The target was a NUDIX family hydrolase from Mollicutes.

Target sequence: MKIKQVVGIAFIENNKLLIVQSRNSSKTNSYTFIGGGVEEGETLVEAAKREVSEEIHSGFTIKDEELELVFEKTEQAASDPNLTISMHVFLAHKKINVPLIPNNEILIYHWYSMDEDYNVSNSIRDFLEYAKENNIIANDLKR

Starting nanobody (VHH), numbered sequentially along its chain: EVQLVESGGGLVQAGGSLRLSCVASGITVSDSYLAWYRQPPGNERDWVATIGKSHISYADSVKGRFTVSRDNAKNTLYLQMNSLEPEDTATYYCWDFVSSIWGQGTLVTVSS

Predicted structure:
């Protein structure tokens, strides 16, 4: 049993989650968190900070104390029954104050509302259910 | 309408304590995901602490010195600040994630 550690960073503004489409996820027209795999020797927080700097404009950085670990889930990878994905989602406490400009790594940035018909990853669906249950985002337009 | 009103700020000597209050209307504090932020003079707004239904989180810089709590009967969020340092000088804001509403802020000045 192999375990792959993955971080996702949730930027939430005006009840919308920032979702992205990378070159790889564009092959299936799917959308994911800003984030990625934890590299050898990194902590979860170090990976989160690195992924933010790589995937948002190079001048945008985020500090340890601006990342709050709020959601974790472990699943078998759909493509490999012997691979377990351990997803760690951090809520970001810093607003994005730079333009979100497509680049070699990220083709699309989108502020996602749950009433939109986008092909988001299972981890985004699971996180958004958690966020609704915990009043991090509005639940079905109730608020 | 959601409305958040902070109070309790003031001038305090280093090593001292203050208790900030955030009185809410239009939301129920016990059910809300609420946070304290602070904005030092000339700087960006920094996260301080979050309180949700079942968990409380603190920024590393305030762990062990600050405590967030709430009084459901008064619909009020509190920030107890102990062992204050000059670096804690800032305007402190409360924040409700769902409504995306800030309070007006309360100024804390810590003198050395």
């Amino acid at each position: 049993m192999k375990i792959k550690q993955v971080v996702g960073i949730a930027f939430i503004e005006n009840n919308k989650l920032l979702i992205v489409q990378s070159r790889n996820s564009s092959k299936t027209n799917s959308y994911t968190f800003i984030g990625g795999g934890v590299e050898e020797g990194e902590t979860l927080v170090e990976a989160a900070k690195r992924e933010v700097s790589e995937e948002i404009h190079s001048g945008f950085t985020i500090k340890d104390e601006e990342l709050e670990l709020v959601f974790e889930k472990t699943e078998q990878a759909a493509s490999d029954p012997n691979l377990t994905i351990s997803m760690h989602v951090f809520l970001a406490h810093k607003k994005i104050n730079v333009p979100l400009i497509p680049n070699n790594e990220i083709l699309i940035y989108h502020w996602y509302s749950m009433d939109e018909d986008y092909n988001v990853s299972n981890s985004i669906r699971d996180f958004l259910e958690y966020a609704k249950e915990n009043n991090i985002i509005a639940n079905d337009l109730k608020r | 309408e959601v409305q958040l009103v902070e109070s309790g700020g003031g001038l305090v000597q280093a090593g001292g304590s203050l208790r900030l209050s955030c009185v809410a209307s239009g939301i129920t504090v016990s059910d809300s995901y609420l946070a304290w932020y602070r904005q030092p003079p000339g700087n960006e707004r920094d996260w301080v602490a979050t309180i949700g239904k079942s968990h409380i989180s603190y920024a590393d810089s305030v762990k062990g010195r600050f405590t967030v709590s709430r009084d459901n009967a008064k619909n009020t969020l509190y920030l107890q600040m102990n062992s204050l340092e000059p670096e804690d000088t800032a305007t402190y804001y409360c924040w409700d994630f769902v409504s995306s509403i800030w309070g007006q802020g309360t100024l804390v000045t810590v003198s050395s």

All structures and binding outcomes described here were predicted by computation, not measured in an assay.

## Design 1: S32T/A59T

In the starting nanobody, Ser32 of CDR1 grazed target Asn135, and Ala59 of CDR2 rested against target Glu65. The predicted effect of S32T/A59T was strongly negative. No reliable complex was obtained. Both mutations introduced a larger, β-branched side chain, which may have crowded the interface or strained the binder's backbone, but their effects could not be separated.

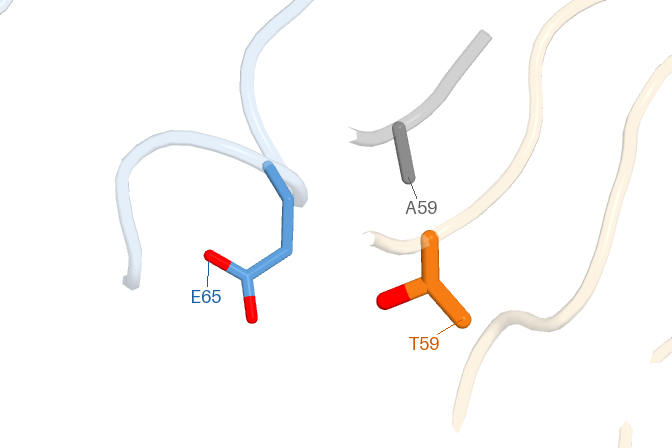
Binder mutation A59T, with the old side chain in gray, the new one in orange and target Glu65 in blue. These views use one predicted model apiece and draw its polar contacts as dashes; the discussion ignores those that don't recur across predictions.

## Design 2: S32A/F97Y

S32A/F97Y removed the binder's Ser32 hydroxyl near target Asn135 and added a hydroxyl to Phe97, a CDR3 residue lying against target Leu91, His93 and Ile136. The pair was predicted to be highly deleterious, and the binder could not be placed with confidence. A polar group may have been costly on this largely hydrophobic patch, although S32A could also have contributed.

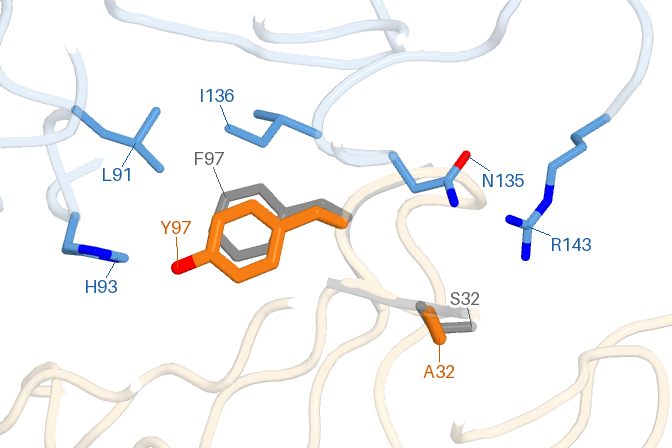
F97Y and S32A, overlaid on the earlier pose, near target Leu91, His93, Asn135 and Ile136.

## Design 3: K53S/A59K

K53S/A59K moved a positive charge within CDR2. Binder Lys53 had donated a hydrogen bond to the backbone of target Glu133, while binder Ala59 contacted target Glu65. The predicted effect was sharply negative, leaving the binding mode uncertain. Any attraction between the new lysine and this acidic part of the target was apparently outweighed, perhaps by its bulk or by the loss of Lys53.

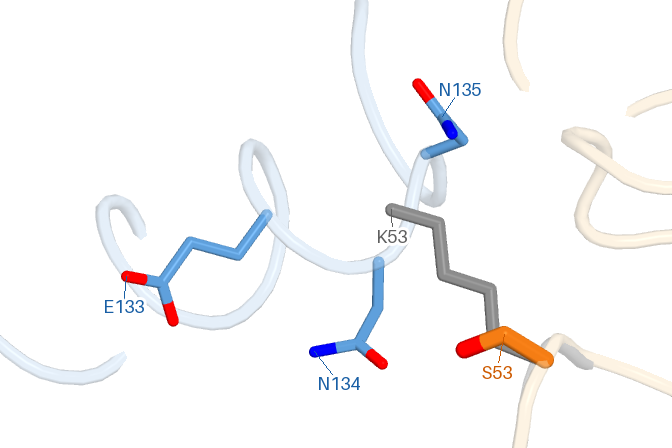
K53S beside target Glu133, Asn134 and Asn135.

## Design 4: Y33W

Y33W enlarged a CDR1 aromatic residue that hydrogen-bonded to target Glu68 and lay against target Ile136. This mutation was predicted to be beneficial and was carried forward in the best design so far. Binder Trp33 gave up the hydrogen bond but contacted target Val70, Asn134 and Ile136, and binder His55 also came to rest on Val70. Broader coverage of nonpolar surface by the indole ring probably more than repaid the lost polar contact.

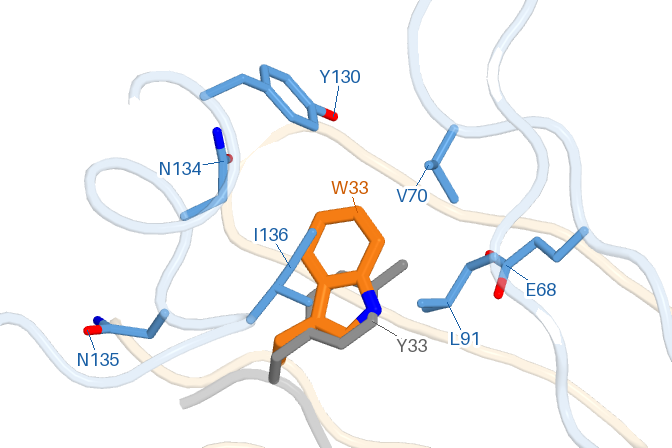
Y33W among target Glu68, Val70, Leu91, Tyr130, Asn134 and Ile136.

## Design 5: H55V/V98M

H55V/V98M was applied to design 4. His55 of CDR2 had hydrogen-bonded to target Glu68 and contacted target Val70, while Val98 of CDR3 sat against target Asn135, Ile137 and Ala138. A large negative effect was predicted. Binder Met98 kept the same partners, whereas Val55 lost both of the histidine's and only brushed target Tyr130. This suggested a cost at position 55, though neither mutation was tested alone.

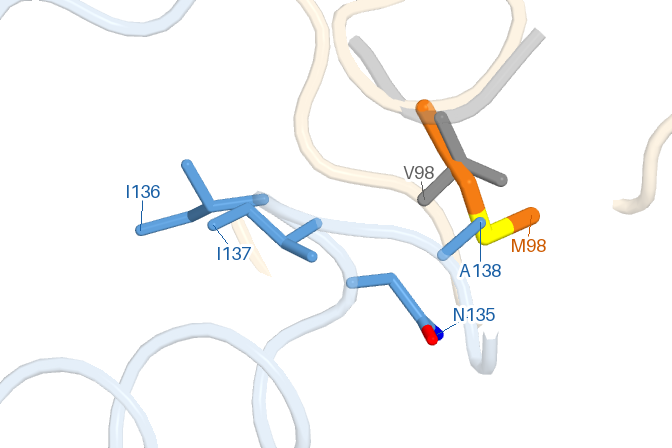
V98M against target Asn135, Ile136, Ile137 and Ala138.

## Design 6: D31T

D31T replaced a CDR1 aspartate whose backbone hydrogen-bonded to target Asn135. Relative to design 4, it was predicted to be neutral and was not adopted. The bond persisted with Thr31, as expected of a main-chain interaction. Elsewhere, binder Ser61 gained a hydrogen bond to target Glu65 without evident benefit.

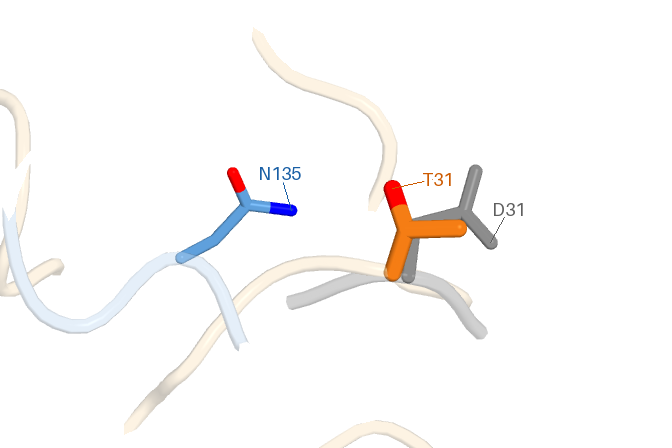
D31T next to target Asn135.

## Design 7: H55W

H55W put a larger ring in place of the binder histidine that bridged target Glu68 and Val70. On its own, it was predicted to be severely deleterious. No dependable pose emerged. Tryptophan can also donate a hydrogen bond, so the site may require the particular size and donor geometry of histidine.

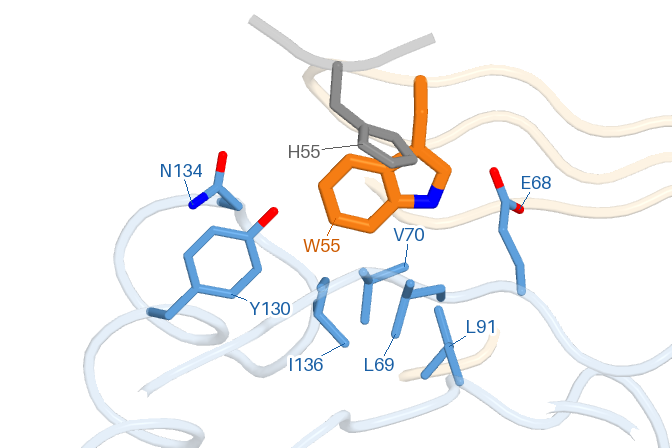
H55W with target Glu68, Leu69, Val70, Tyr130 and nearby residues.

## Design 8: S57Y/F97L

Ser57 of CDR2 sat against target Glu68 and hydrogen-bonded to it, and binder Phe97 covered target Leu91, His93 and Ile136. Changing both, in S57Y/F97L, had a strongly negative predicted effect. The complex could not be modelled reliably. Tyrosine may have been too large beside Glu68, leucine may have filled the phenylalanine's site poorly, or both.

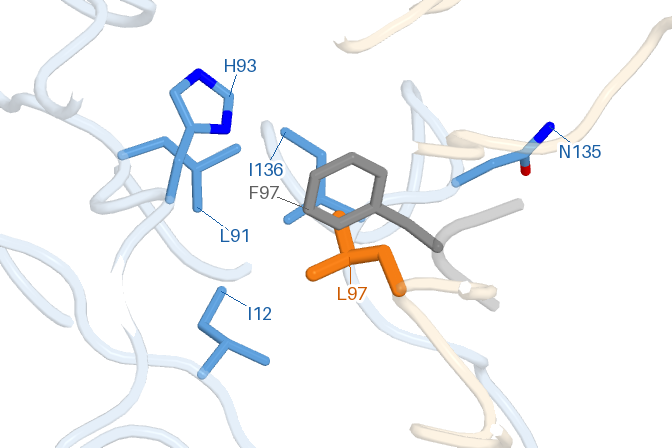
F97L near target Ile12, Leu91, His93 and Ile136.

## Design 9: T50V

T50V exchanged a hydroxyl for a methyl group on a CDR2 residue that touched and hydrogen-bonded to target Glu68. The predicted effect was negligible, and design 4 remained the best design so far. Binder Val50 contacted target His93 instead, and binder Tyr37 moved its hydrogen bond to that histidine's backbone. Binder Trp33 traded its packing against target Val70 and Asn134 for contact with Leu91 and a bond to the Asn134 backbone. These adjustments may have offset the lost interaction.

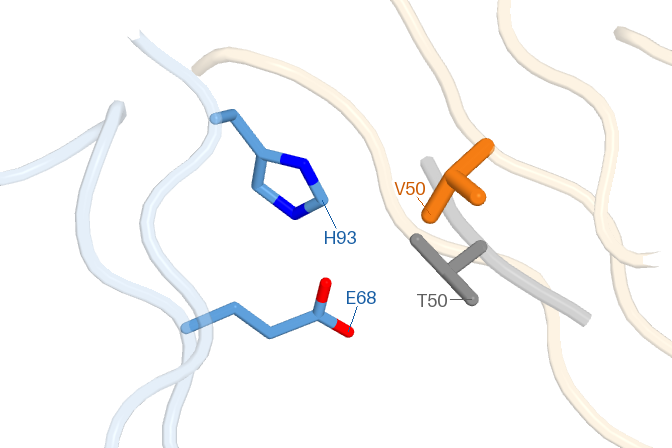
T50V with target Glu68 and His93.

## Design 10: D31G/S57R

D31G/S57R altered binder Asp31, linked through its backbone to target Asn135, and binder Ser57, a hydrogen-bond partner of target Glu68. The combination was predicted to be highly deleterious and gave no trustworthy pose. Although arginine complements glutamate in charge, it may not have fitted the space left by serine. Glycine could also have made CDR1 too flexible.

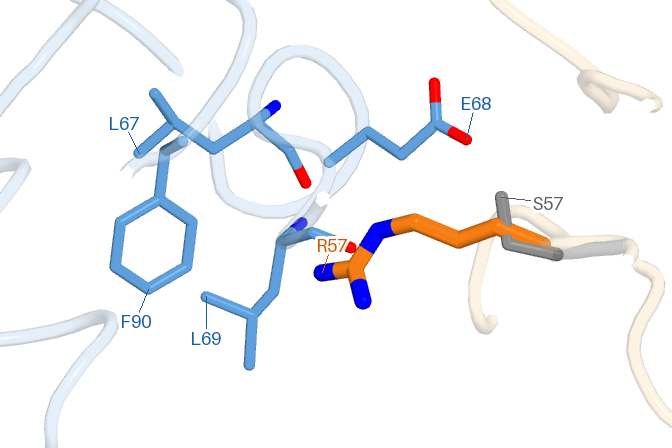
S57R, superimposed on the earlier pose, near target Leu67, Glu68, Leu69 and Phe90.

## Design 11: D31T/S57G

D31T/S57G changed the same two binder residues, the partners of target Asn135 and Glu68, respectively. The predicted effect was positive, and both mutations joined Y33W in the best design so far. Binder Thr31 kept the backbone bond, Gly57 only skimmed Glu68, and binder Ser61 bonded to target Glu65 through both backbone and side chain. Because D31T alone had been neutral, the gain probably required S57G, which may have let the binder settle more comfortably against the target.

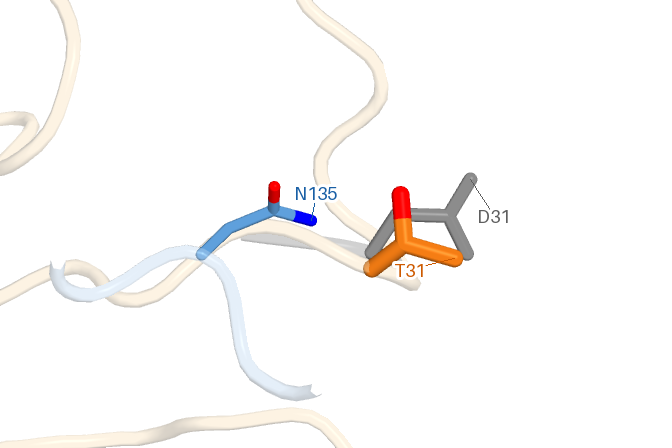
D31T shown with target Asn135.

## Design 12: H55N/V98L

H55N/V98L was made in design 11, where binder His55 still engaged target Glu68 and Val70. Binder Val98 made a backbone hydrogen bond to target Asn15 and contacted target Asn135, Ile137, Ala138 and Arg143. The mutations were predicted to be strongly deleterious. Asn55 bonded to target Tyr130 instead, Leu98 lost Asn15 and Arg143, and binder Asp46 approached the like-charged target Glu66. Any of these changes could have contributed.

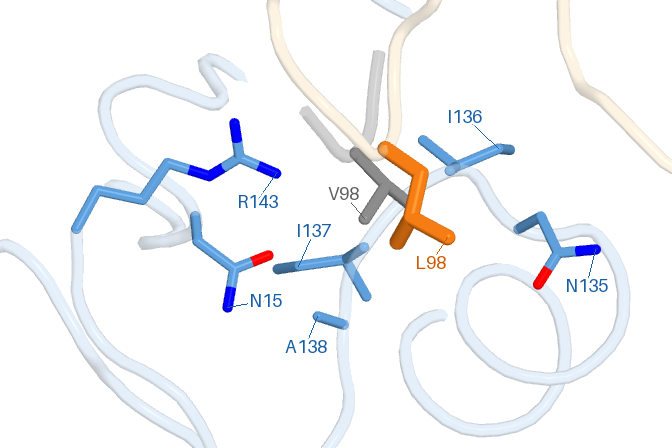
V98L among target Asn15, Asn135, Ile137, Ala138 and Arg143.

## Design 13: T50S

T50S trimmed a methyl group from binder Thr50, which lay against target Glu68 and hydrogen-bonded to it. The mutation was predicted to be neutral and was not kept. Serine preserved the bond but not the packing, suggesting that the methyl group mattered little. Binder Ser61 also lost its bonds to target Glu65, so those bonds were unlikely to explain the gain in design 11.

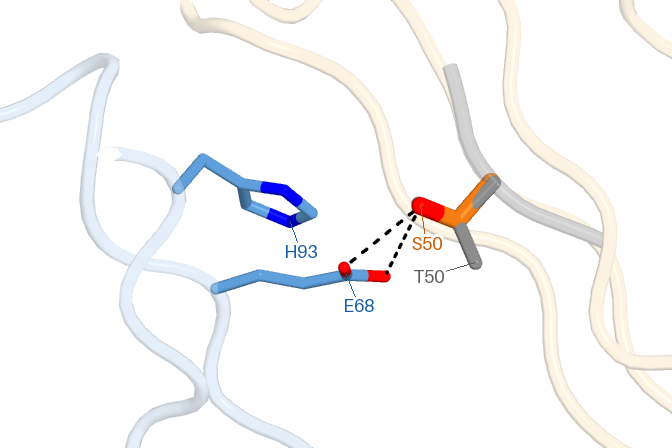
T50S beside target Glu68 and His93.

## Design 14: W33R/V98N

W33R/V98N made two hydrophobic binder residues polar. Trp33 had spanned target Val70, Leu91, Tyr130, Asn134 and Ile136, while Val98 met target Asn15, Asn135, Ile137, Ala138 and Arg143. The predicted effect was large and negative, with no well-defined complex. Arginine was plausibly a poor match for the mostly nonpolar surface beneath the indole, but V98N may have shared the cost.

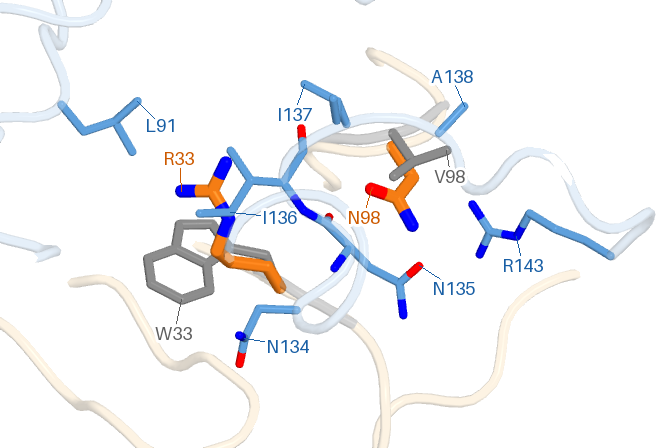
W33R and V98N, overlaid on the earlier pose, with target Leu91, Asn134 through Ala138, and Arg143.

## Design 15: H55T/D96P

H55T/D96P replaced the binder histidine contacting target Glu68 and Val70, together with a CDR3 aspartate that lightly touched target Arg143. This pair was predicted to be severely deleterious. The binder's placement was unresolved. Threonine may have been too short to reproduce the histidine's contacts, and proline may have distorted the backbone next to binder Phe97.

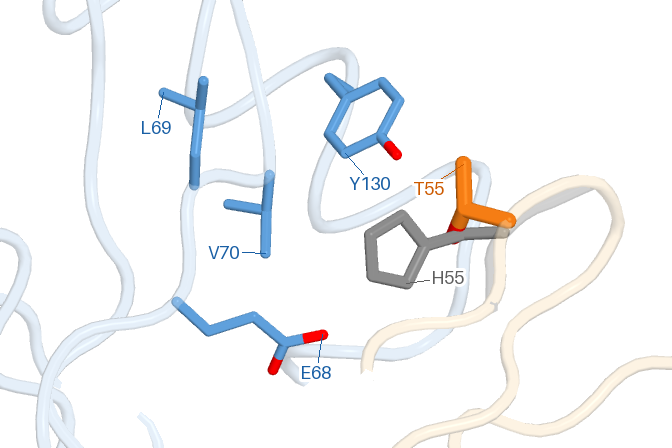
H55T, superimposed on the earlier pose, near target Glu68, Leu69, Val70 and Tyr130.

## Design 16: G57I

G57I added a branched hydrophobic side chain where binder Gly57 had made only marginal contact with target Glu68. Its predicted effect was strongly negative. Ile57 did pack against target Glu68 and His93, and binder Tyr37 gained contacts with target Lys95 and the His93 backbone. However, binder Trp33 lost its packing against target Val70, Tyr130 and Asn134, while gaining a bond to the Asn134 backbone. Bulk at position 57 apparently shifted the binder at the expense of more valuable contacts.

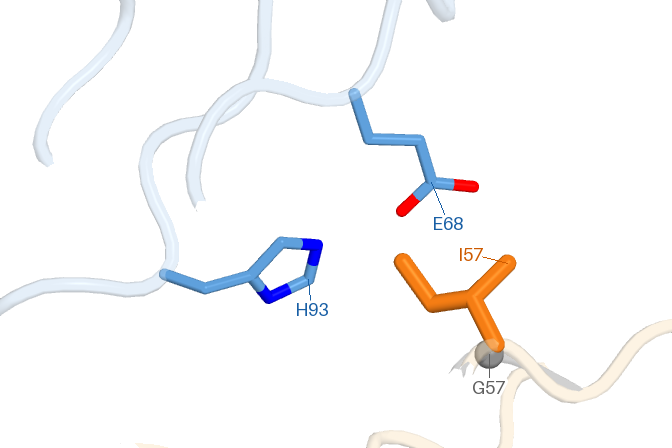
G57I with target Glu68 and His93, the previous binder overlaid on the new pose.

## Design 17: V98A/S100Q

V98A/S100Q changed two CDR3 residues of design 11. Val98 had bonded through its backbone to target Asn15 and touched target Asn135, Ile137, Ala138 and Arg143, whereas Ser100 had no consistent partner. The pair was predicted to be beneficial and was retained. Binder Ala98 packed against Asn135 and Ala138 and formed a backbone-to-backbone hydrogen bond with Asn135, while Gln100 grazed target Asn14 and Asn15. The smaller alanine may have let the two main chains approach, although neither mutation was isolated.

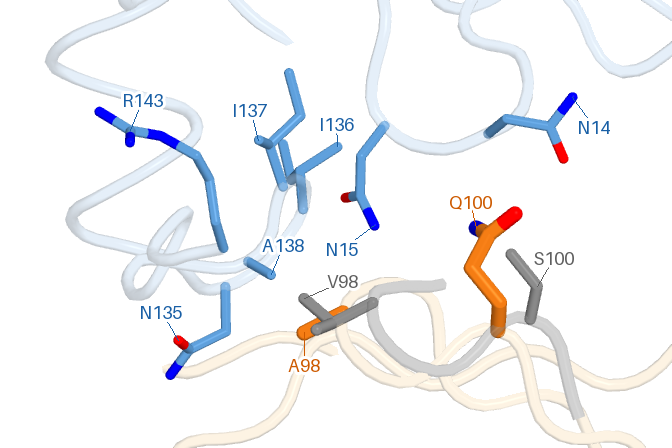
V98A and S100Q with target Asn14, Asn15, Asn135 through Ala138, and Arg143.

## Final design

Design 17 was the best overall. It carried D31T/Y33W/S57G/V98A/S100Q, whose combined predicted effect relative to the starting nanobody was strongly positive, and its interface was modelled with confidence.

Final sequence: EVQLVESGGGLVQAGGSLRLSCVASGITVSTSWLAWYRQPPGNERDWVATIGKSHIGYADSVKGRFTVSRDNAKNTLYLQMNSLEPEDTATYYCWDFASQIWGQGTLVTVSS

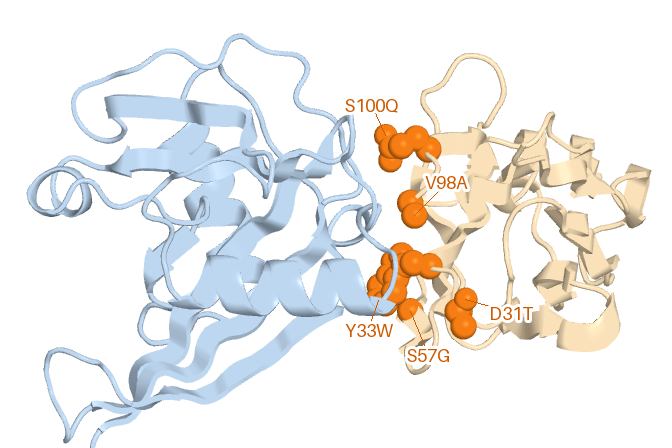
The whole final complex, with the target in pale blue, the binder in pale orange and side chains that differ from the start as orange spheres.

## What the predictions favored

The predictions favored aromatic coverage of the target's hydrophobic surface, with binder Trp33 on target Val70, Tyr130, Asn134 and Ile136, and binder Phe97 on target Leu91 and Ile136. Beside this patch, target Glu68 accepted hydrogen bonds from binder His55 and Thr50. Every design that replaced His55 fared much worse, whereas position 50 tolerated serine or valine. Binder Lys53 formed a salt bridge with target Glu133, and the framework residues Tyr37 and Trp47, which were never varied, contacted target His93.

Small side chains were preferred around these anchors: glycine at binder position 57, alanine at 59 against target Glu65, and alanine at 98, introduced with Gln100, against target Asn135. Binder position 31 acted through its backbone and accepted aspartate or threonine.

The predictions argued against bulk at binder positions 57, 59 and 98, arginine at 33, and replacement of Lys53, His55 or Phe97. That evidence was firmest at positions 55 and 57, where single mutations were predicted to be strongly deleterious; the other warnings rested on paired mutations.